# Side-chain swaps in a nanobody against a PTS EIIA type-4 domain-containing protein

The target is a bacterial PTS EIIA type-4 domain-containing protein.

Target sequence: MVRVVVVAHDDLASHFLKSAEELLGTMEGVYARDFTRRQSTGELVDELGKLVDLSGGDDVFILTDFLGGSPCNCACHFIAKNNVWIISGVNLPMLIEIMMKKDKMPPAELCEVVIKAARDSIADVCAKFLEGVGARADETKGAS

Starting nanobody, numbered sequentially: EVQLVESGGGLVQAGGSLRLSCVASGITIENQSLAWYRQPPGNERDWVATIEADELIYADSVKGRFTVSRDNAKNTLYLQMNSLEPEDTATYYCWDFQTFIWGQGTLVTVSS

A model of the two together, with the target as the first chain:
Amino acid sequence: MVRVVVVAHDDLASHFLKSAEELLGTMEGVYARDFTRRQSTGELVDELGKLVDLSGGDDVFILTDFLGGSPCNCACHFIAKNNVWIISGVNLPMLIEIMMKKDKMPPAELCEVVIKAARDSIADVCAKFLEGVGARADETKGAS
Amino acid sequence: EVQLVESGGGLVQAGGSLRLSCVASGITIENQSLAWYRQPPGNERDWVATIEADELIYADSVKGRFTVSRDNAKNTLYLQMNSLEPEDTATYYCWDFQTFIWGQGTLVTVSS
């Protein structure tokens, strides 16, 4: 069974998981770890190590809030393991996609599918609207 | 260009000690997060130790035997390895968390 761990600053990870569970119901093998000012990076590394070890060789996807933050750096302690996959920039579409598909394809394919879903969910919604109506897309050009 | 260059590897008998160096160029290592990894022959690369600012973090297999440190004036990361065991035989790499750059590695062989 593929395992998913969301790791983020403060209580973001817990609330991402809570929101996803309200939409999809309770999911087995999906965990959240919050990184608060009350814990050290070493403590977070130890917690993540236990989750990776408990996988028993099953694939583990670690979803972090942003590249270069402490949650992501802590996850990177496991980056060289063959069963560990790390994706930064978590959003709710990313989490929903991986929860729905994690046991339906090989992990390398899952990684690509999940990243694409997350990226595709990010859009300039105003631009999409203006593109559909054509004439209104020129309102800023008319202001020159 | 960012480069990391490891050195100090060699052949040592069990119980011995070695000090590895990782010289950085193209980045300043002061207050940066850097790590040591190792790859035993025929196995995956494993995390060994991290220095994050001044916090030192070690894999359980090396706690009490290995010490990571840095010299900001020389822009160099160190790994002091004591009480070496045959299971410590590996190519040792330094790694930078910000740039994702690896060094070329330095081979450590521990004989019984």
């Amino acid at each position: 069974m593929v395992r998913v761990v969301v790791v983020a600053h403060d209580d973001l990870a817990s609330h991402f998981l809570k929101s996803a569970e309200e939409l999809l119901g309770t999911m087995e093998g999906v965990y959240a770890r919050d990184f608060t000012r009350r814990q050290s990076t070493g403590e977070l590394v130890d917690e993540l190590g236990k989750l990776v070890d408990l996988s028993g060789g099953d694939d583990v996807f670690i979803l972090t809030d942003f590249l270069g933050g402490s949650p992501c750096n802590c996850a990177c302690h496991f980056i060289a393991k063959n069963n560990v996959w790390i994706i930064s920039g978590v959003n709710l579409p990313m989490l929903i996609e991986i929860m729905m598909k994690k046991d339906k394809m090989p992990p390398a394919e899952l990684c690509e599918v999940v990243i694409k879903a997350a990226r595709d969910s990010i859009a300039d919604v105003c631009a999409k609207f203006l593109e559909g109506v054509g004439a209104r897309a020129d309102e800023t050009k008319g202001a020159s | 260009e960012v480069q990391l260059v490891e050195s100090g590897g060699g052949l040592v008998q069990a119980g011995g000690s070695l000090r590895l160096s990782c010289v950085a160029s193209g980045i300043t290592i002061e207050n940066q997060s850097l790590a040591w990894y190792r790859q035993p022959p025929g196995n995956e690369r494993d995390w060994v130790a991290t220095i994050e600012a001044d916090e030192l973090i070690y894999a359980d297999s090396v706690k009490g035997r290995f010490t990571v440190s840095r010299d900001n004036a020389k822009n160099t990361l160190y790994l002091q390895m004591n009480s070496l065991e045959p299971e410590d035989t590996a190519t040792y790499y330094c790694w930078d968390f910000q740039t994702f750059i690896w060094g070329q590695g330095t081979l450590v062989t521990v004989s019984s």

All structures and binding outcomes here come from prediction rather than measurement.

## Round 1: E52D and A53D

Assuming the binder acquires E52D and A53D in CDR2, the complex is predicted to be about as stable as before. E52 only grazes target T41 and S70, and the shorter D52 grazes T41 alone. Position 53 makes no steady contact as either residue. The starting design remains the template, the best design so far, on which each round builds.

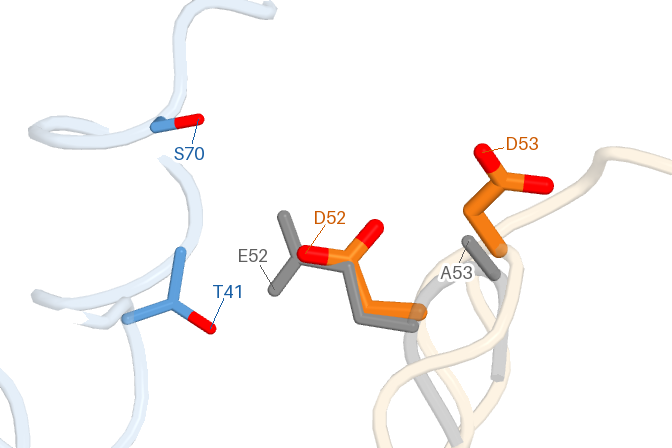
E52D and A53D near target T41 and S70, with old side chains gray, new ones orange and target residues blue. Only one of the repeated predictions is pictured each time, with dashes for its possible hydrogen bonds; a bond that most other predictions lack is treated as absent in the text.

## Round 2: T28D

Carrying T28D in CDR1, the binder is predicted to bind like the template. Neither side chain holds a target contact, which may be why the added charge matters little. Binder F100 loses its packing against target L67 without evident cost. The swap is not kept.

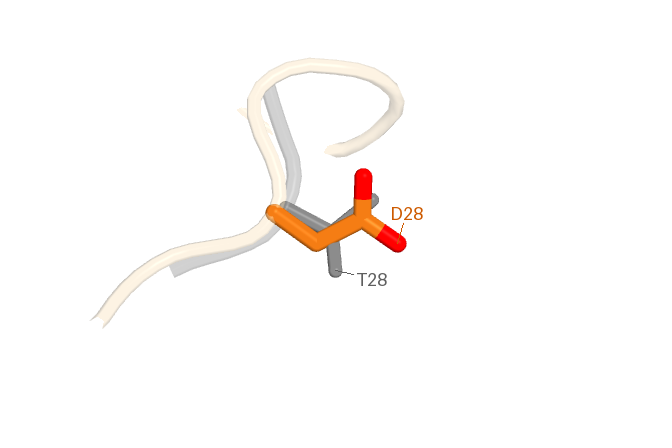
T28D, with no target residue close enough to draw.

## Round 3: I29V, E30S and E52F

With I29V, E30S and E52F, predicted affinity declines from the template's. In CDR1, I29 and E30 have no steady contacts, while E52 lies at the edge of target T41 and S70. A phenyl ring may suit those hydroxyl groups poorly, but the variant cannot be placed reliably and no swap is isolated.

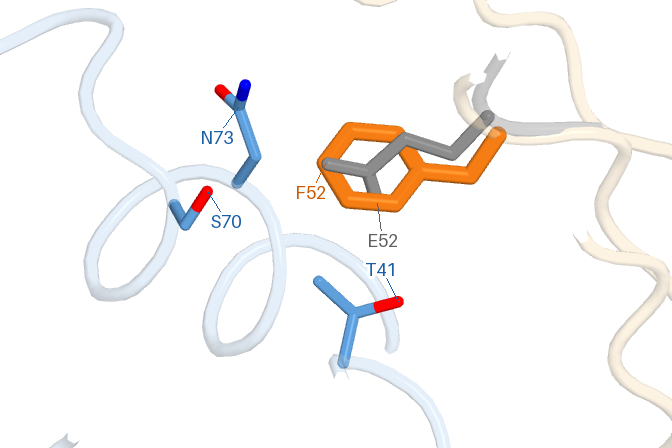
E52F beside target T41, S70 and N73.

## Round 4: F97G

For the F97G variant, we expect weaker binding than the template's. In CDR3, F97 rests against target N73, C76 and H77 on a helix. Glycine removes the whole side chain, and no dependable binding mode remains. This lone swap suggests that the ring's packing helps anchor the binder, and F97 stays.

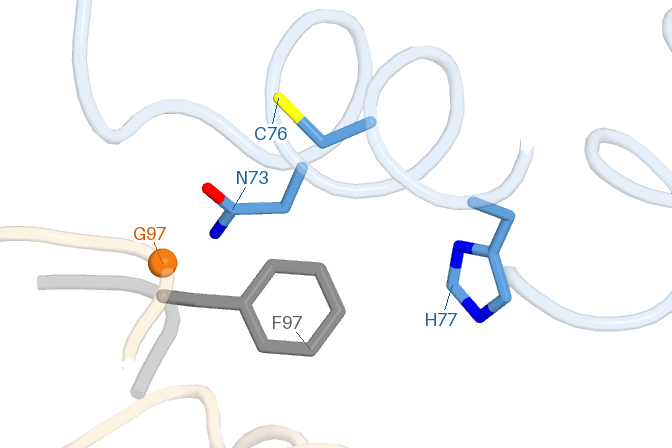
F97G opposite target N73, C76 and H77.

## Round 5: E55L and I57S

If the binder acquires E55L and I57S in CDR2, the modelled complex is less stable. E55 hydrogen-bonds to target T41 and the backbone of G42, and I57 packs against both. Leucine's side chain cannot form those bonds, and serine offers little nonpolar surface. Either loss could explain why the variant finds no convincing position.

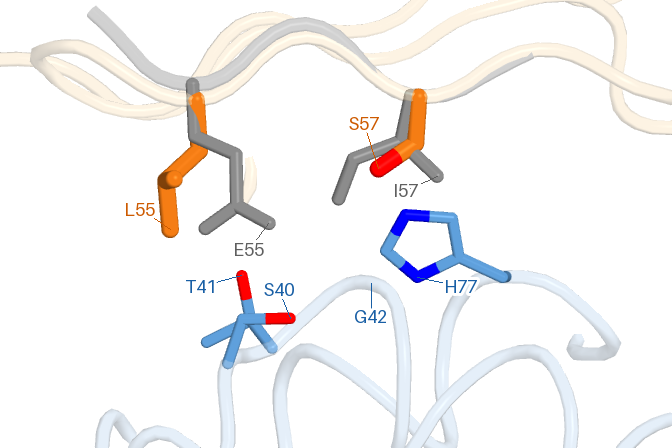
E55L and I57S laid onto the template's pose, with target S40, T41, G42 and H77.

## Round 6: E52S and E55H

Carrying E52S and E55H, the binder is predicted to bind worse than the template. E52 has little contact to lose, whereas histidine may fail to reproduce the hydrogen bonds from E55 to target T41 and G42. That reading is tentative, since the swaps come together and the variant's placement is uncertain.

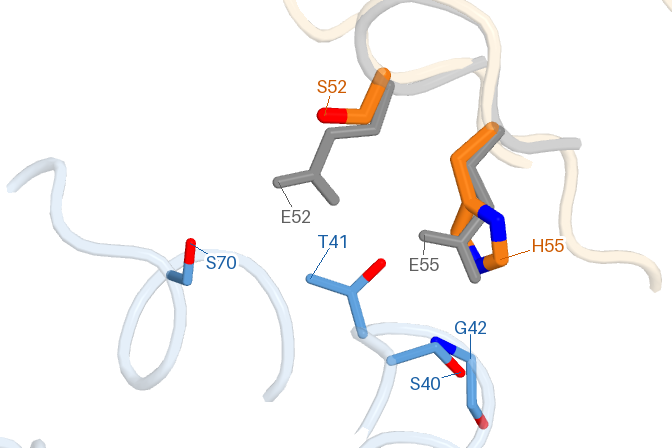
E55H and E52S laid onto the template's pose, with target S40, T41, G42 and S70.

## Round 7: E55D, F97H and F100Y

With E55D, F97H and F100Y, computed affinity falls below the template's. The swaps shorten the acid that reaches target T41 and G42, make the ring facing N73, C76 and H77 more polar, and add a hydroxyl to the ring on L67. No reliable complex emerges to separate these effects, and the starting design is still the template.

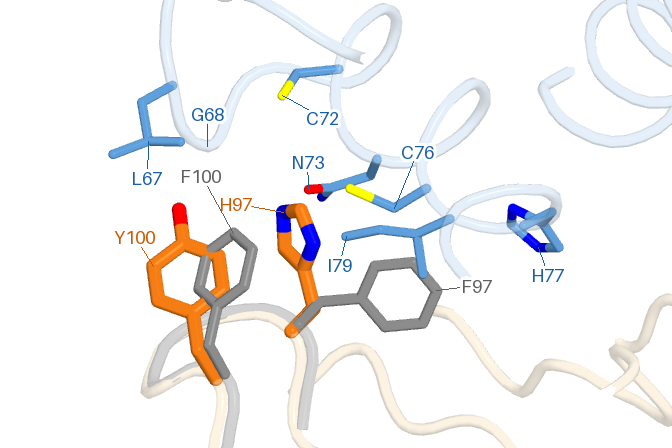
F97H and F100Y laid onto the template's pose, with target L67, G68, C72, N73, C76, H77 and I79.

## Round 8: T50S

For the T50S variant, we expect stronger binding than the template's. In CDR2, T50 both packs against target H77 and hydrogen-bonds to it. Serine keeps the bond while shedding a methyl group.

Elsewhere, binder E52 gains packing and a hydrogen bond with target N73, and binder D46 forms a salt bridge with target K81, although binder E44 stops packing against target N82. The smaller side chain may let the surfaces settle together more favorably. T50S enters the template.

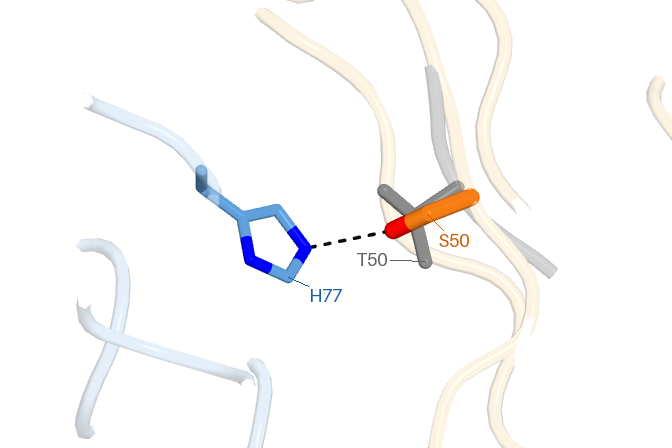
T50S beside target H77.

## Round 9: S33N

Assuming the binder acquires S33N in CDR1, the complex is predicted to be less stable. Both residues merely brush target N73, but neighboring contacts change. Binder S50 loses its hydrogen bond to target H77, while binder E52 bonds to H77 and gives up its hold on target T41 and S70. The larger amide appears to disturb this polar network, and it is not kept.

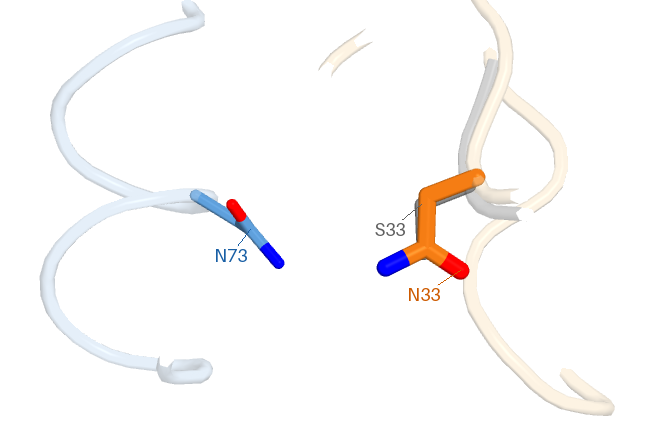
S33N beside target N73.

## Round 10: S50R and I57M

Carrying S50R and I57M, the binder is predicted to bind far worse than the template. Arginine replaces the small hydroxyl side chain bonded to target H77, and flexible methionine replaces the branched one on target T41 and G42. Crowding at H77 is plausible, but the variant has no trustworthy pose and methionine may contribute.

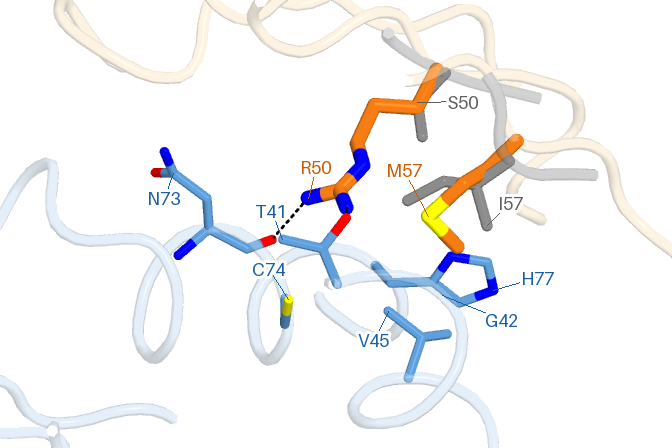
I57M and S50R with target T41, G42, V45, N73, C74 and H77.

## Round 11: E52Q and A53D

With E52Q and A53D, predicted affinity improves over the template's. E52 packs against target T41 and N73 and hydrogen-bonds to S70 and N73. Q52 extends that packing to target C74 and bonds to the S70 backbone, though no longer to N73. D53 hydrogen-bonds to target S70, which alanine only skims. Binder I57 also reaches target V45, while binder Y37 loses its packing with target I79.

A53D brings no gain alongside E52D in round 1, before T50S. A neutral amide at 52 may accommodate D53 better than an adjacent acid does, though neither swap is tested alone. Both join the template.

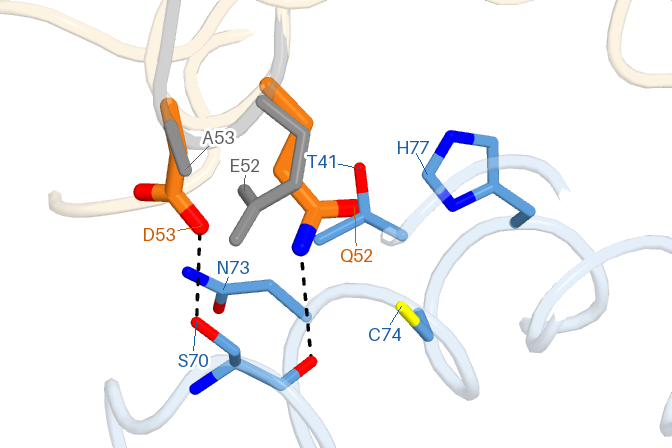
E52Q and A53D with target T41, S70, N73, C74 and H77.

## Round 12: S50G, I57D and F97I

For the variant with S50G, I57D and F97I, we expect much weaker binding than the template's. Glycine removes the hydroxyl bonded to target H77, aspartate puts charge where I57 meets target T41, G42 and V45, and isoleucine replaces the ring on target N73, C76 and H77. The variant cannot be positioned with confidence, perhaps because these losses add up.

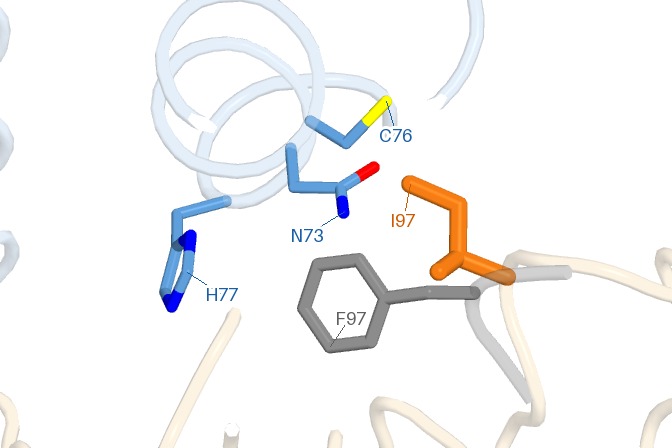
F97I laid onto the template's pose, with target N73, C76 and H77.

## Round 13: W95M, Q98E and F100Y

If the binder acquires W95M, Q98E and F100Y in CDR3, the modelled complex is more stable. W95 lies against target C76, whereas M95 meets target I79. F100 only grazes I79 in this template, but Y100 packs against both C76 and I79. Position 98 has no steady contact before or after. In the framework, binder E44 gains packing and a salt bridge with target K81, and binder R45 reaches target A80.

The slimmer methionine may leave room for tyrosine on this nonpolar patch. F100Y also appears in the unfavorable combination of round 7, so the gain can be assigned only to the set. All three swaps enter the template.

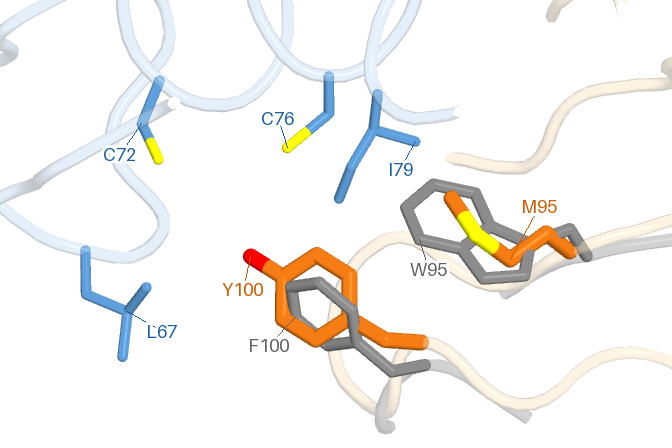
F100Y and W95M with target L67, C72, C76 and I79.

## Round 14: Q52R and Y100D

Carrying Q52R and Y100D, the binder is predicted to bind far worse than the template. Q52 fits among target T41, N73 and C74 and bonds to the backbone of S70 and C74, where arginine may be too long. Aspartate trades the ring on target C76 and I79 for a charge that is costly to bury. Without a credible pose, the damage cannot be apportioned.

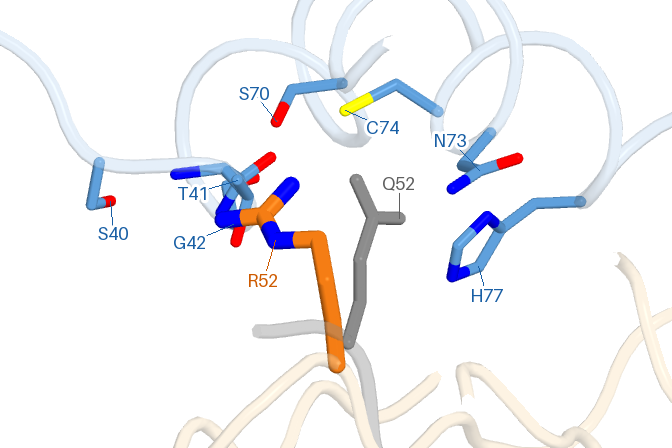
Q52R laid onto the template's pose, with target S40, T41, G42, S70, N73, C74 and H77.

## Round 15: S33R

With S33R, computed affinity drops far below the template's. S33 hardly contacts target N73, so lost contacts do not explain the result, and the variant has no well-defined placement. Together with S33N, this suggests there is little room for a larger side chain. S33 stays.

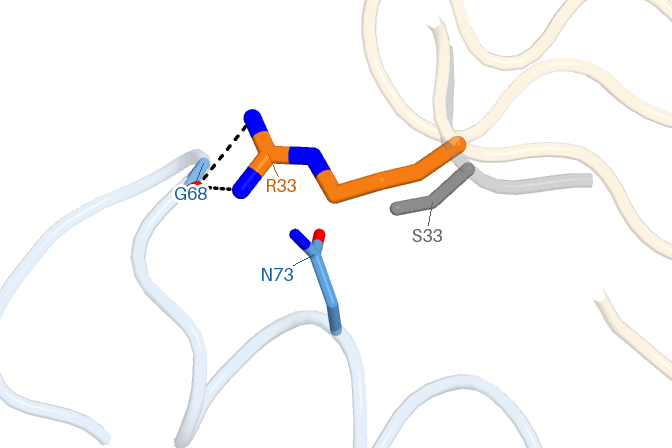
S33R near target G68 and N73.

## The final design

The best design is the template from round 13, carrying T50S, E52Q, A53D, W95M, Q98E and F100Y. It is predicted to bind far better than the start, with moderate confidence in the modelled interface.

Final sequence: EVQLVESGGGLVQAGGSLRLSCVASGITIENQSLAWYRQPPGNERDWVASIQDDELIYADSVKGRFTVSRDNAKNTLYLQMNSLEPEDTATYYCMDFETYIWGQGTLVTVSS

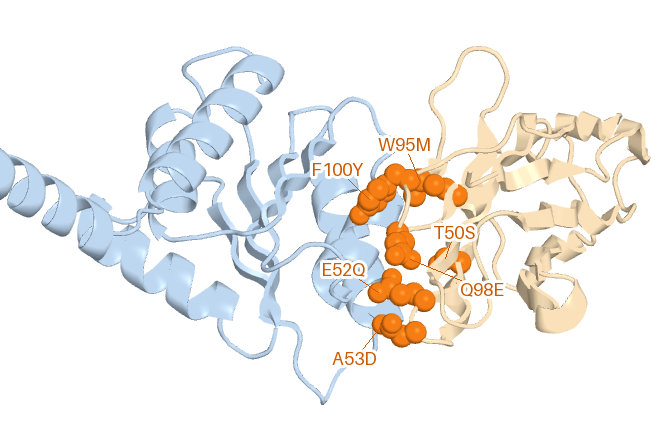
The final complex, with the target pale blue, the binder pale orange and side chains that differ from the start as orange spheres.

## What the predictions favor

In CDR2, the predictions favor a small hydroxyl at binder position 50 for target H77, and a neutral amide at 52 paired with aspartate at 53 near target S70. Binder E55 and I57 supply hydrogen bonds and nonpolar packing at target T41 and G42, although their replacements are tested only in combinations.

In CDR3, they favor phenylalanine at 97 against target N73, C76 and H77, with methionine at 95 and tyrosine at 100 jointly covering target C76 and I79. The framework also carries the interface: binder Y37 bonds to the target C76 backbone, binder W47 covers target V45 and H77, and binder E44 and D46 pair with target K81.

The predictions argue most directly against enlarging binder S33 or stripping the ring from F97. Combined swaps also caution against arginine at binder positions 50 or 52, and aspartate at the packing positions 57 or 100.